# Reworking a Nanobody Against Ribonuclease VapC: A Worked Example

The target is Ribonuclease VapC, a bacterial protein; the sequence below may be one domain of it.

Target sequence: MRYVLDSSAIIAYLWDERGAAVTDSLLSDRSLQCYAHAINICEVYYHLLRHSSEEDAEAVLTALLEAGLLLRSDMDTGMWKQAARFKSLGRIALADCFCLALAKRLDATVVTADRHEFEPLVAQGDAQPILFIR

The binder is a nanobody, a single antibody domain that recognizes its target mainly through three loops, CDR1, CDR2 and CDR3.

Starting design: EVQLVESGGGLVQPGGSLRLSCAASGGTSRVRSMGWFRQAPGKEREFVAAIFLSSGGAAYADSVKGRFTISADNSKNTAYLQMNSLKPEDTAVYYCAKLGGPDGDDWGQGTLVTVSS

Predicted complex (target, then binder):
């Protein structure tokens, strides 16, 4: 089974916020495939840099990828046009539109802590399933 | 507020082995990731290894890959660094750190590893 994590799901895990155990269970299960788009990893890295040295932030990110998080850097025309279509639907951050577009490409479930941002999309037929960690 | 206590340092001959331990206690948040850094005299601190305690996902500096292994006992909030095939250039004070928190990193006081004939 395939999952695409947005930055909020990853940060909740890293900072031990409510819902962290859900993300932990996905990352710890070797039968699952957990992905993140590079744009969402950029957001994770930015949050780490605000709170630690770049050396420490890089170590955390490297360990996260070695824990099994699969980095995707898809930016072909189909990818960014799909992200734009999601962006056009409402007040969804652009980074989360790449999360949605990657999930559609991979036929994957989106994993997020951002219920308010993503929940309006649940009613729409084009969005992939969404797992809210809290 | 998290207390980190390193142990296991000492003097060892080239080619020898040591195992470092870092135990975390106190604080209100679960420790998710821990790392080892080292600082030789007159040099800047450098990354050695990091691990996520529950998943076991680990990262290593290129200089130690294949020789050092980081592991964890999540039930004890403890990380271990098994150092094999030690070289004189591994001589340093080794620091344990809790990484990735919103309040920044927490650091131990360090344990000295000396590799010499």
């Amino acid at each position: 089974m395939r999952y695409v994590l947005d930055s909020s799901a990853i940060i909740a895990y890293l900072w031990d916020e409510r819902g962290a155990a859900v993300t932990d269970s996905l990352l710890s299960d070797r039968s699952l495939q957990c992905y993140a788009h590079a744009i969402n990893i950029c957001e994770v890295y930015y949050h780490l840099l605000r709170h630690s040295s770049e050396e420490d932030a890089e170590a955390v990110l490297t360990a996260l990828l070695e824990a099994g998080l699969l980095l995707r850097s898809d930016m072909d025309t189909g990818m960014w046009k799909q992200a734009a279509r999601f962006k056009s639907l409402g007040r969804i951050a652009l980074a989360d539109c790449f999360c949605l577009a990657l999930a559609k490409r991979l036929d994957a479930t989106v994993v997020t802590a951002d219920r308010h941002e993503f929940e309006p999309l649940v009613a729409q037929g084009d969005a992939q399933p969404i797992l809210f960690i809290r | 507020e998290v207390q980190l206590v390193e142990s296991g340092g000492g003097l060892v001959q080239p080619g020898g082995s040591l195992r470092l331990s870092c135990a975390a206690s106190g604080g209100t948040s679960r420790v998710r990731s821990m790392g080892w850094f080292r600082q030789a005299p007159g040099k800047e601190r450098e990354f050695v290894a990091a691990i996520f305690l529950s998943s076991g996902g680990a990262a290593y500096a290129d200089s130690v890959k294949g020789r050092f292994t980081i592991s964890a006992d999540n039930s004890k909030n403890t990380a271990y660094l098994q150092m094999n095939s030690l070289k004189p250039e591994d001589t340093a004070v080794y620091y344990c750190a809790k990484l990735g928190g919103p309040d920044g990193d927490d650091w131990g006081q360090g344990t000295l590893v000396t590799v010499s004939s």

Both chains are numbered sequentially as shown, so the nanobody positions do not follow a standard antibody scheme. Every structure and every outcome described here is computed; nothing has been measured in the laboratory.

In its modelled pose, the starting design sits on a largely helical surface of the target. In CDR1, the binder's Arg32 forms salt bridges with the target's Asp16 and Asp24, while the backbone of Arg30 hydrogen-bonds to Asp16. In CDR2, Phe52 lies against the target's Tyr13, Leu14, Ala63 and Leu64, Ser54 hydrogen-bonds to Asp24, and the small Ala59 rests on Thr62 and Ala63. In CDR3, Leu99 meets the target's Asp56 and Val60, the backbone of Gly100 hydrogen-bonds to Trp15, and Pro102 covers Trp15 while its backbone reaches His51. Two framework residues, Phe37 and Phe47, press on the target around Glu55. One feature looks awkward: the binder's Asp105 lies close to the target's Asp56, and both are negatively charged.

Each candidate below is compared with the running best, which at first is this starting design.

Candidate 1. The swap is alanine 59 to tyrosine, in CDR2. It is expected to be a much weaker binder, so the running best stays. The old alanine makes a small, close contact with the target's Thr62 and Ala63. With tyrosine there, the prediction offers no pose that can be trusted, so there are no new contacts to read. A likely reason is size: a large aromatic ring has to fit where a single methyl group sat.

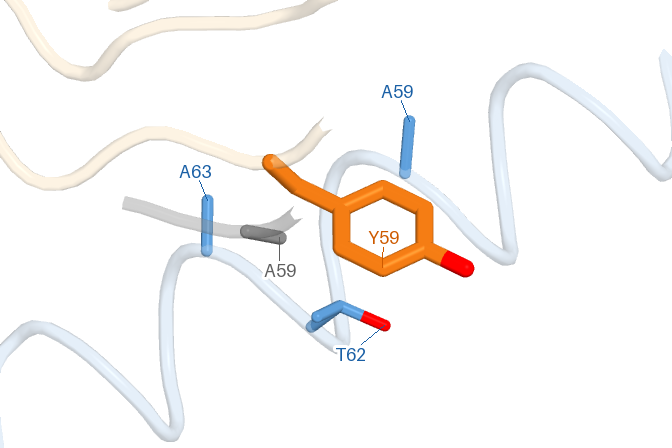
Close-up of alanine 59 to tyrosine, with the old side chain in gray, the new one in orange and the target's Ala59, Thr62 and Ala63 in blue. Only one of the repeated predictions is pictured each time, with dashes for its possible hydrogen bonds; only those that persist from model to model count as bonds in the text.

Candidate 2. The swap is arginine 30 to histidine, in CDR1. It is expected to bind about as well as the running best, which is kept. Arg30 touches the target through its backbone, hydrogen-bonding to Asp16, and His30 does the same. Elsewhere, the hydrogen bond from the backbone of Gly100 to the target's Trp15 disappears from the model. The near-tie probably reflects a contact that depends little on which side chain is present.

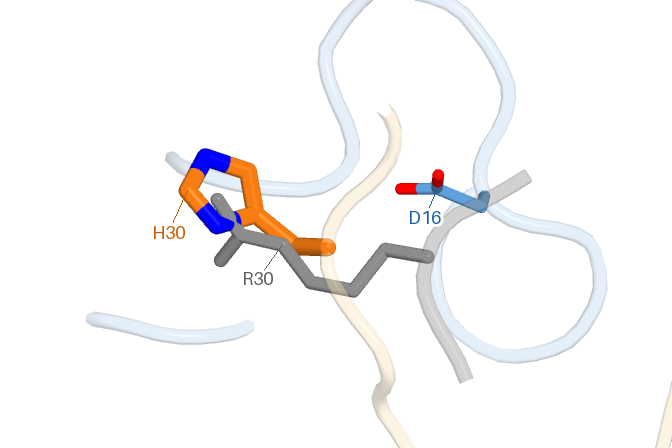
Close-up of arginine 30 to histidine, with the target's Asp16.

Candidate 3. The swap is serine 55 to asparagine, in CDR2. No real change in binding is expected, and the running best stays. Ser55 only grazes the target's Tyr13, Ser28 and Ala67; Asn55 grazes the same three and Leu27 as well. The binder's Arg32 also gains a side-chain hydrogen bond to the backbone of Tyr13. One small polar residue has replaced another at the edge of the contact, which may be why so little happens.

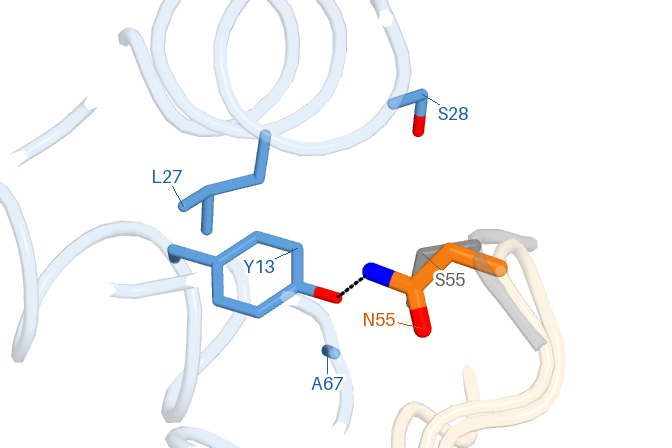
Close-up of serine 55 to asparagine, with the target's Tyr13, Leu27, Ser28 and Ala67.

Candidate 4. The swap is glycine 57 to arginine, in CDR2. This candidate is expected to be a weaker binder, and the running best is unchanged. Gly57 has no side chain and lies lightly against the target's Ala63, Glu66 and Ala67. Arginine might seem attractive beside the negative charge of Glu66, yet the model finds no dependable placement for the variant. The added bulk probably costs more than the opposite charge can repay.

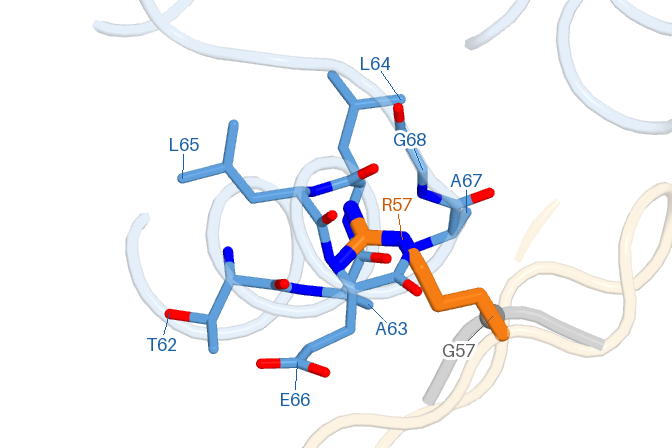
Close-up of glycine 57 to arginine, the variant laid onto the earlier design's pose, with target residues from Thr62 to Gly68.

Candidate 5. The swap is glycine 57 to methionine, at the same CDR2 position. Again a weaker binder is expected, and the running best holds. The starting contacts are those just described: light touches on the target's Ala63, Glu66 and Ala67. Methionine is uncharged and flexible, but the variant's pose is too uncertain to interpret. Since a charged and an uncharged side chain both do worse in prediction, size is the simpler explanation.

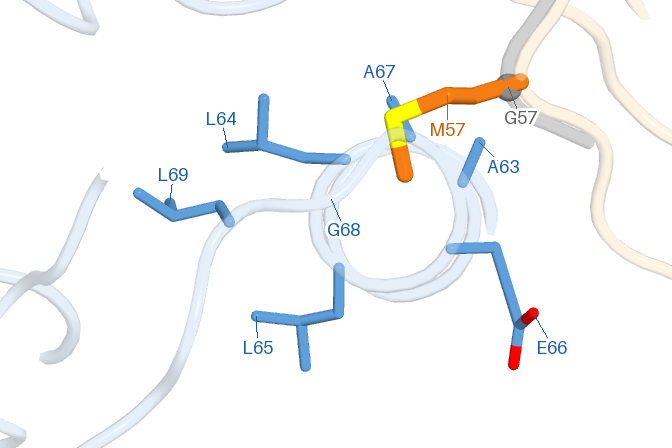
Close-up of glycine 57 to methionine, the variant laid onto the earlier design's pose, with the target's Ala63, Glu66, Ala67 and their neighbors.

Candidate 6. The swap is alanine 59 to glutamine, in CDR2. The result is expected to be a much weaker binder, leaving the running best in place. Alanine's contact with the target's Thr62 and Ala63 is replaced by nothing that can be relied on, because the variant's modelled position is unsettled. Glutamine is longer than alanine and polar, and either property could hurt beside Ala63; its length is the feature it shares with tyrosine.

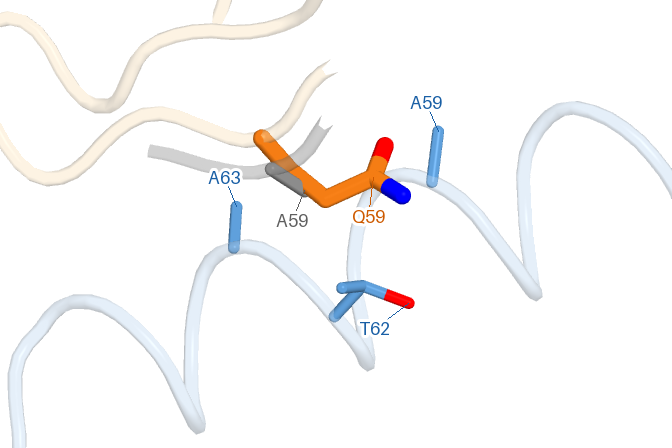
Close-up of alanine 59 to glutamine, with the target's Ala59, Thr62 and Ala63.

Candidate 7. The swap is glycine 57 to isoleucine, in CDR2. It is expected to be a much weaker binder, a larger drop than arginine or methionine gave here, and the running best stays. Glycine's light contact with the target's Ala63, Glu66 and Ala67 gives way to a variant without a reliable pose. Isoleucine again adds bulk where there was none, and its branching close to the backbone may make that bulk harder to accommodate.

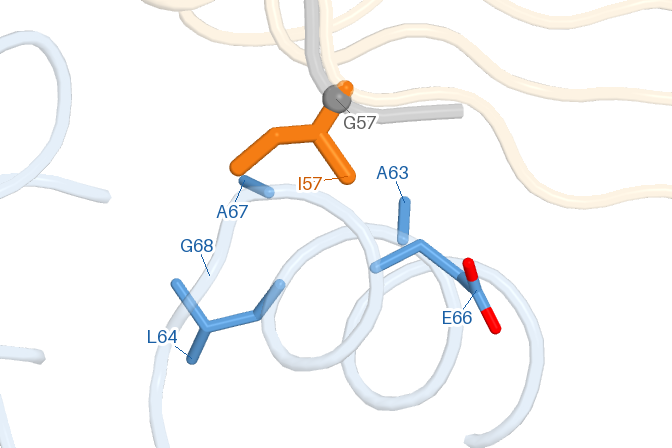
Close-up of glycine 57 to isoleucine, the variant laid onto the earlier design's pose, with the target's Ala63, Leu64, Glu66, Ala67 and Gly68.

Candidate 8. The swap is leucine 99 to threonine, in CDR3. A much weaker binder is expected, and the running best is kept. Leu99 lies against the target's Val60 and the flank of Asp56. For the threonine variant, no credible arrangement at the interface emerges. Threonine is smaller and more polar than leucine, so it is probably a poorer partner for the greasy side chain of Val60.

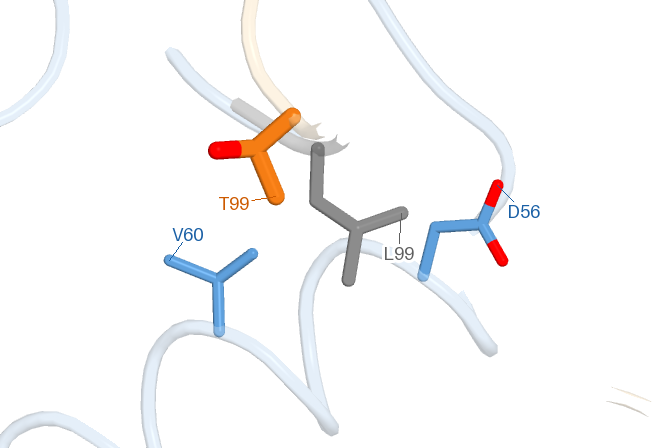
Close-up of leucine 99 to threonine, the variant laid onto the earlier design's pose, with the target's Asp56 and Val60.

Candidate 9. The swap is alanine 59 to methionine, in CDR2. Much weaker binding is expected, and the running best does not move. Methionine is hydrophobic, as alanine is, so polarity is not the obvious problem beside the target's Thr62 and Ala63. Still, the model cannot place the variant with confidence. Aromatic, polar and greasy replacements have now all fared badly in prediction, and greater size is what they have in common.

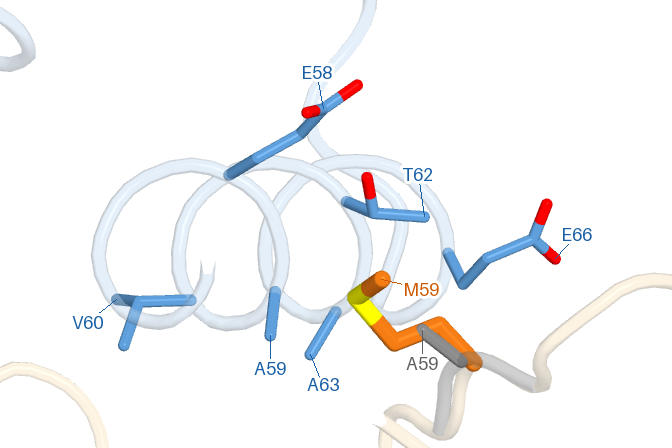
Close-up of alanine 59 to methionine, the variant laid onto the earlier design's pose, with the target's Thr62, Ala63 and nearby residues.

Candidate 10. The swap is glycine 100 to alanine, in CDR3. It is expected to be a stronger binder and becomes the running best, so Ala100 is carried forward. The backbone hydrogen bond to the target's Trp15 is present before and after. Away from the swap, the binder's Ser54 gains a hydrogen bond to the target's Ser28. The added methyl group is evidently small enough for the model to accept, but these contacts do not fully explain the gain.

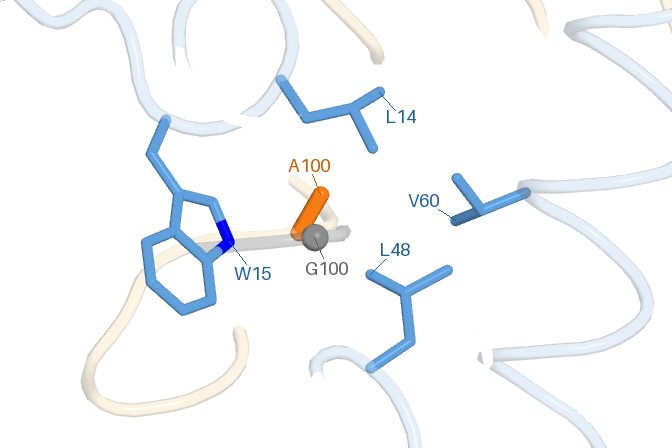
Close-up of glycine 100 to alanine, with the target's Leu14, Trp15, Leu48 and Val60.

Candidate 11. The swap is phenylalanine 52 to proline, in CDR2. It is expected to be a much weaker binder, and the running best, with Ala100, stays. Phe52 fills a greasy patch formed by the target's Tyr13, Leu14, Ala63 and Leu64. Proline leaves the model without a convincing pose. It is smaller and has no aromatic ring, so much of that hydrophobic contact is probably lost.

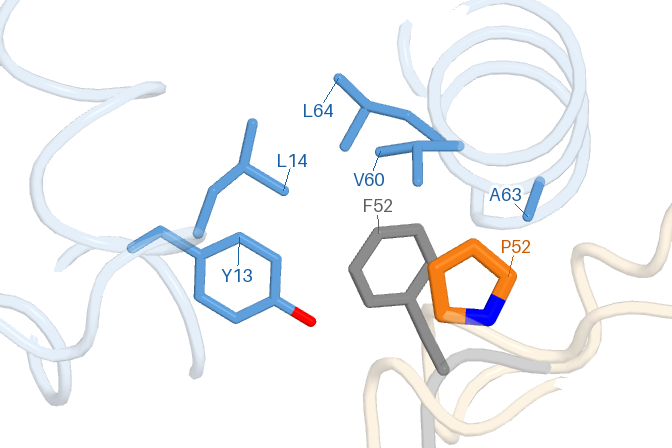
Close-up of phenylalanine 52 to proline, the variant laid onto the earlier design's pose, with the target's Tyr13, Leu14, Val60, Ala63 and Leu64.

Candidate 12. The swap is alanine 59 to methionine, seen before but now made alongside Ala100. A much weaker binder is expected once more, and the running best remains. In this background, the binder's Ala59 touches the target's own Ala59 as well as Thr62 and Ala63. The methionine variant again lacks a trustworthy position. The change at residue 100 has not made room for a longer side chain, as far as the prediction can tell.

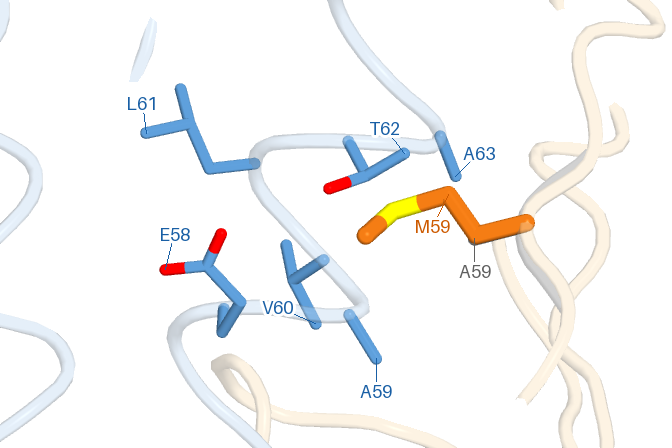
Close-up of alanine 59 to methionine, the variant laid onto the earlier design's pose, with target residues from Glu58 to Ala63.

Candidate 13. The swap is serine 29 to arginine, in CDR1. It is expected to be a stronger binder and becomes the running best, which now holds Arg29 and Ala100. Ser29 simply rests against the target's Asp16. Arg29 keeps that contact, and its side chain adds hydrogen bonds to the backbone of Trp15 and Asp16. A long, positively charged side chain plausibly suits this spot beside an acidic residue.

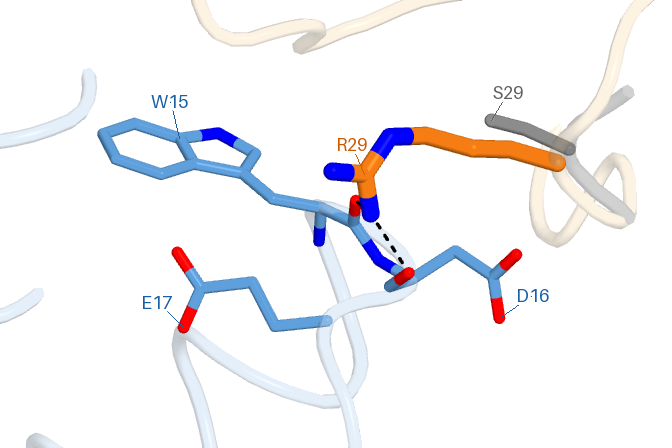
Close-up of serine 29 to arginine, with the target's Trp15, Asp16 and Glu17.

Candidate 14. The swap is phenylalanine 52 to tryptophan, in CDR2. The outcome is an expected much weaker binder, so the running best stays. On paper the contacts grow: Trp52 keeps all four of phenylalanine's partners, adds Val60, and hydrogen-bonds through its side chain to that residue's backbone. The binder's Leu99 and Ala100 also move onto Val60, while Arg32 loses its contact with the target's Ala20. The contact list does not explain the drop; tryptophan's extra size may strain the fit.

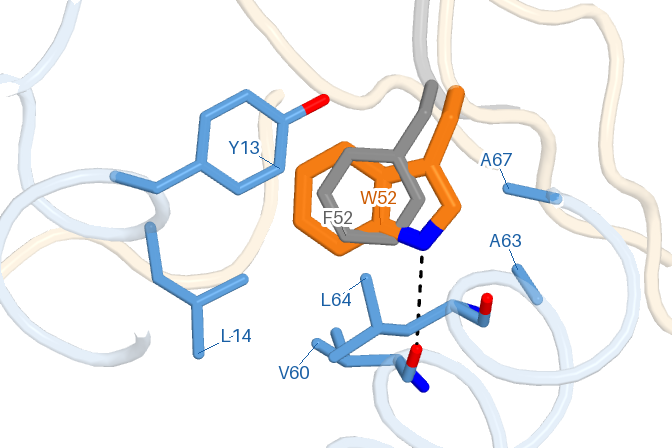
Close-up of phenylalanine 52 to tryptophan, with the target's Tyr13, Leu14, Val60, Ala63, Leu64 and Ala67.

Candidate 15. The swap is arginine 32 to tyrosine, in CDR1. It is expected to be a much stronger binder and becomes the running best, now with Arg29, Tyr32 and Ala100. Arg32's salt bridges with the target's Asp16 and Asp24 are given up. In exchange, Tyr32 lies across Tyr13, Asp16, Ala20, Ala21 and Asp24, with a backbone hydrogen bond to Asp16 and a side-chain one to the backbone of Ala21. Nearby, the binder's Lys98 gains a salt bridge with Asp16 and a hydrogen bond to the backbone of Leu14, and Ser55 settles on Ser28. Arg29 loses its bond to Trp15, and Arg30 its backbone bond to Asp16. An aromatic ring probably suits the tyrosine and alanines here better than a charged chain does.

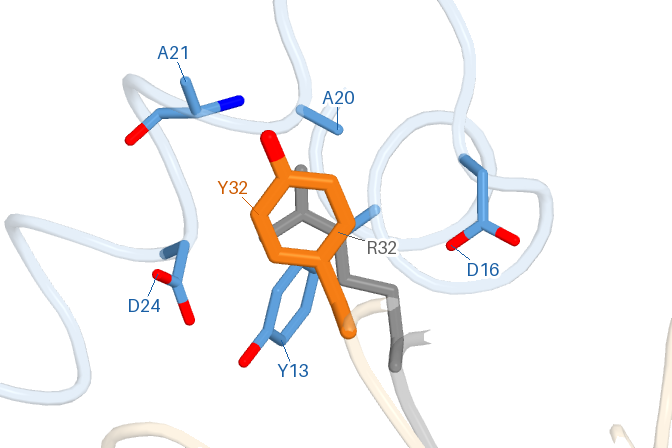
Close-up of arginine 32 to tyrosine, with the target's Tyr13, Asp16, Ala20, Ala21 and Asp24.

Candidate 16. The swap is leucine 99 to isoleucine, in CDR3. Binding is expected to be essentially unchanged, and the running best is retained. In this background Leu99 only brushes the target's Asp56 and Val60, and Ile99 brushes Asp56 and Ala59 instead. The two side chains are similar in size and equally greasy, which fits the near-tie.

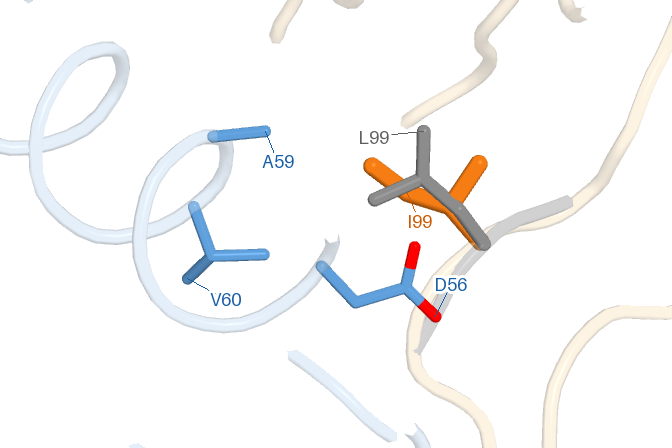
Close-up of leucine 99 to isoleucine, with the target's Asp56, Ala59 and Val60.

The overall best is therefore the design from candidate 15, which differs from the start by serine 29 to arginine, arginine 32 to tyrosine and glycine 100 to alanine. It is expected to be a much stronger binder than the starting design, and its modelled pose is a confident one.

Final design: EVQLVESGGGLVQPGGSLRLSCAASGGTRRVYSMGWFRQAPGKEREFVAAIFLSSGGAAYADSVKGRFTISADNSKNTAYLQMNSLKPEDTAVYYCAKLAGPDGDDWGQGTLVTVSS

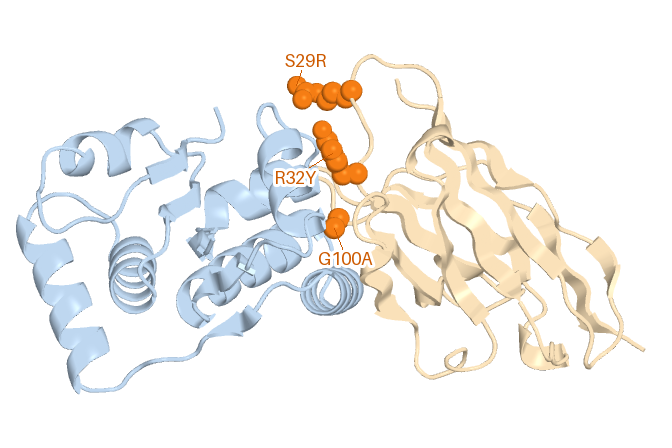
The whole final complex, with the target in pale blue, the binder in pale orange and the side chains that differ from the start as orange spheres.

What does this target want from a binder? The predictions favor an aromatic residue at position 32, lying over the target's Tyr13, Ala20 and Ala21. They favor positive charge close by: in the final model, Lys98 pairs with Asp16 and Arg30 with Asp24. Arginine at position 29 helps in prediction too, although it is not among the main contacts of the final model, so its lasting role is unclear.

At position 52, phenylalanine suits the greasy patch around Leu14 and Leu64; proline and tryptophan are both predicted to be much worse. Position 99 calls for a greasy side chain, with leucine and isoleucine about equal and threonine much poorer, though threonine was tried only in the starting background. Alanine at position 100 is favored over glycine, for reasons the contacts leave open.

The clearest warning concerns crowding. Position 59 should stay alanine and position 57 glycine, since every larger side chain tried at either is expected to weaken binding, whatever its chemistry. Positions 30 and 55 tolerated the single swap each received, but both were tested before Tyr32 arrived and may matter more now. Finally, Asp105 still sits near the target's Asp56, a pairing of like charges that no candidate addressed.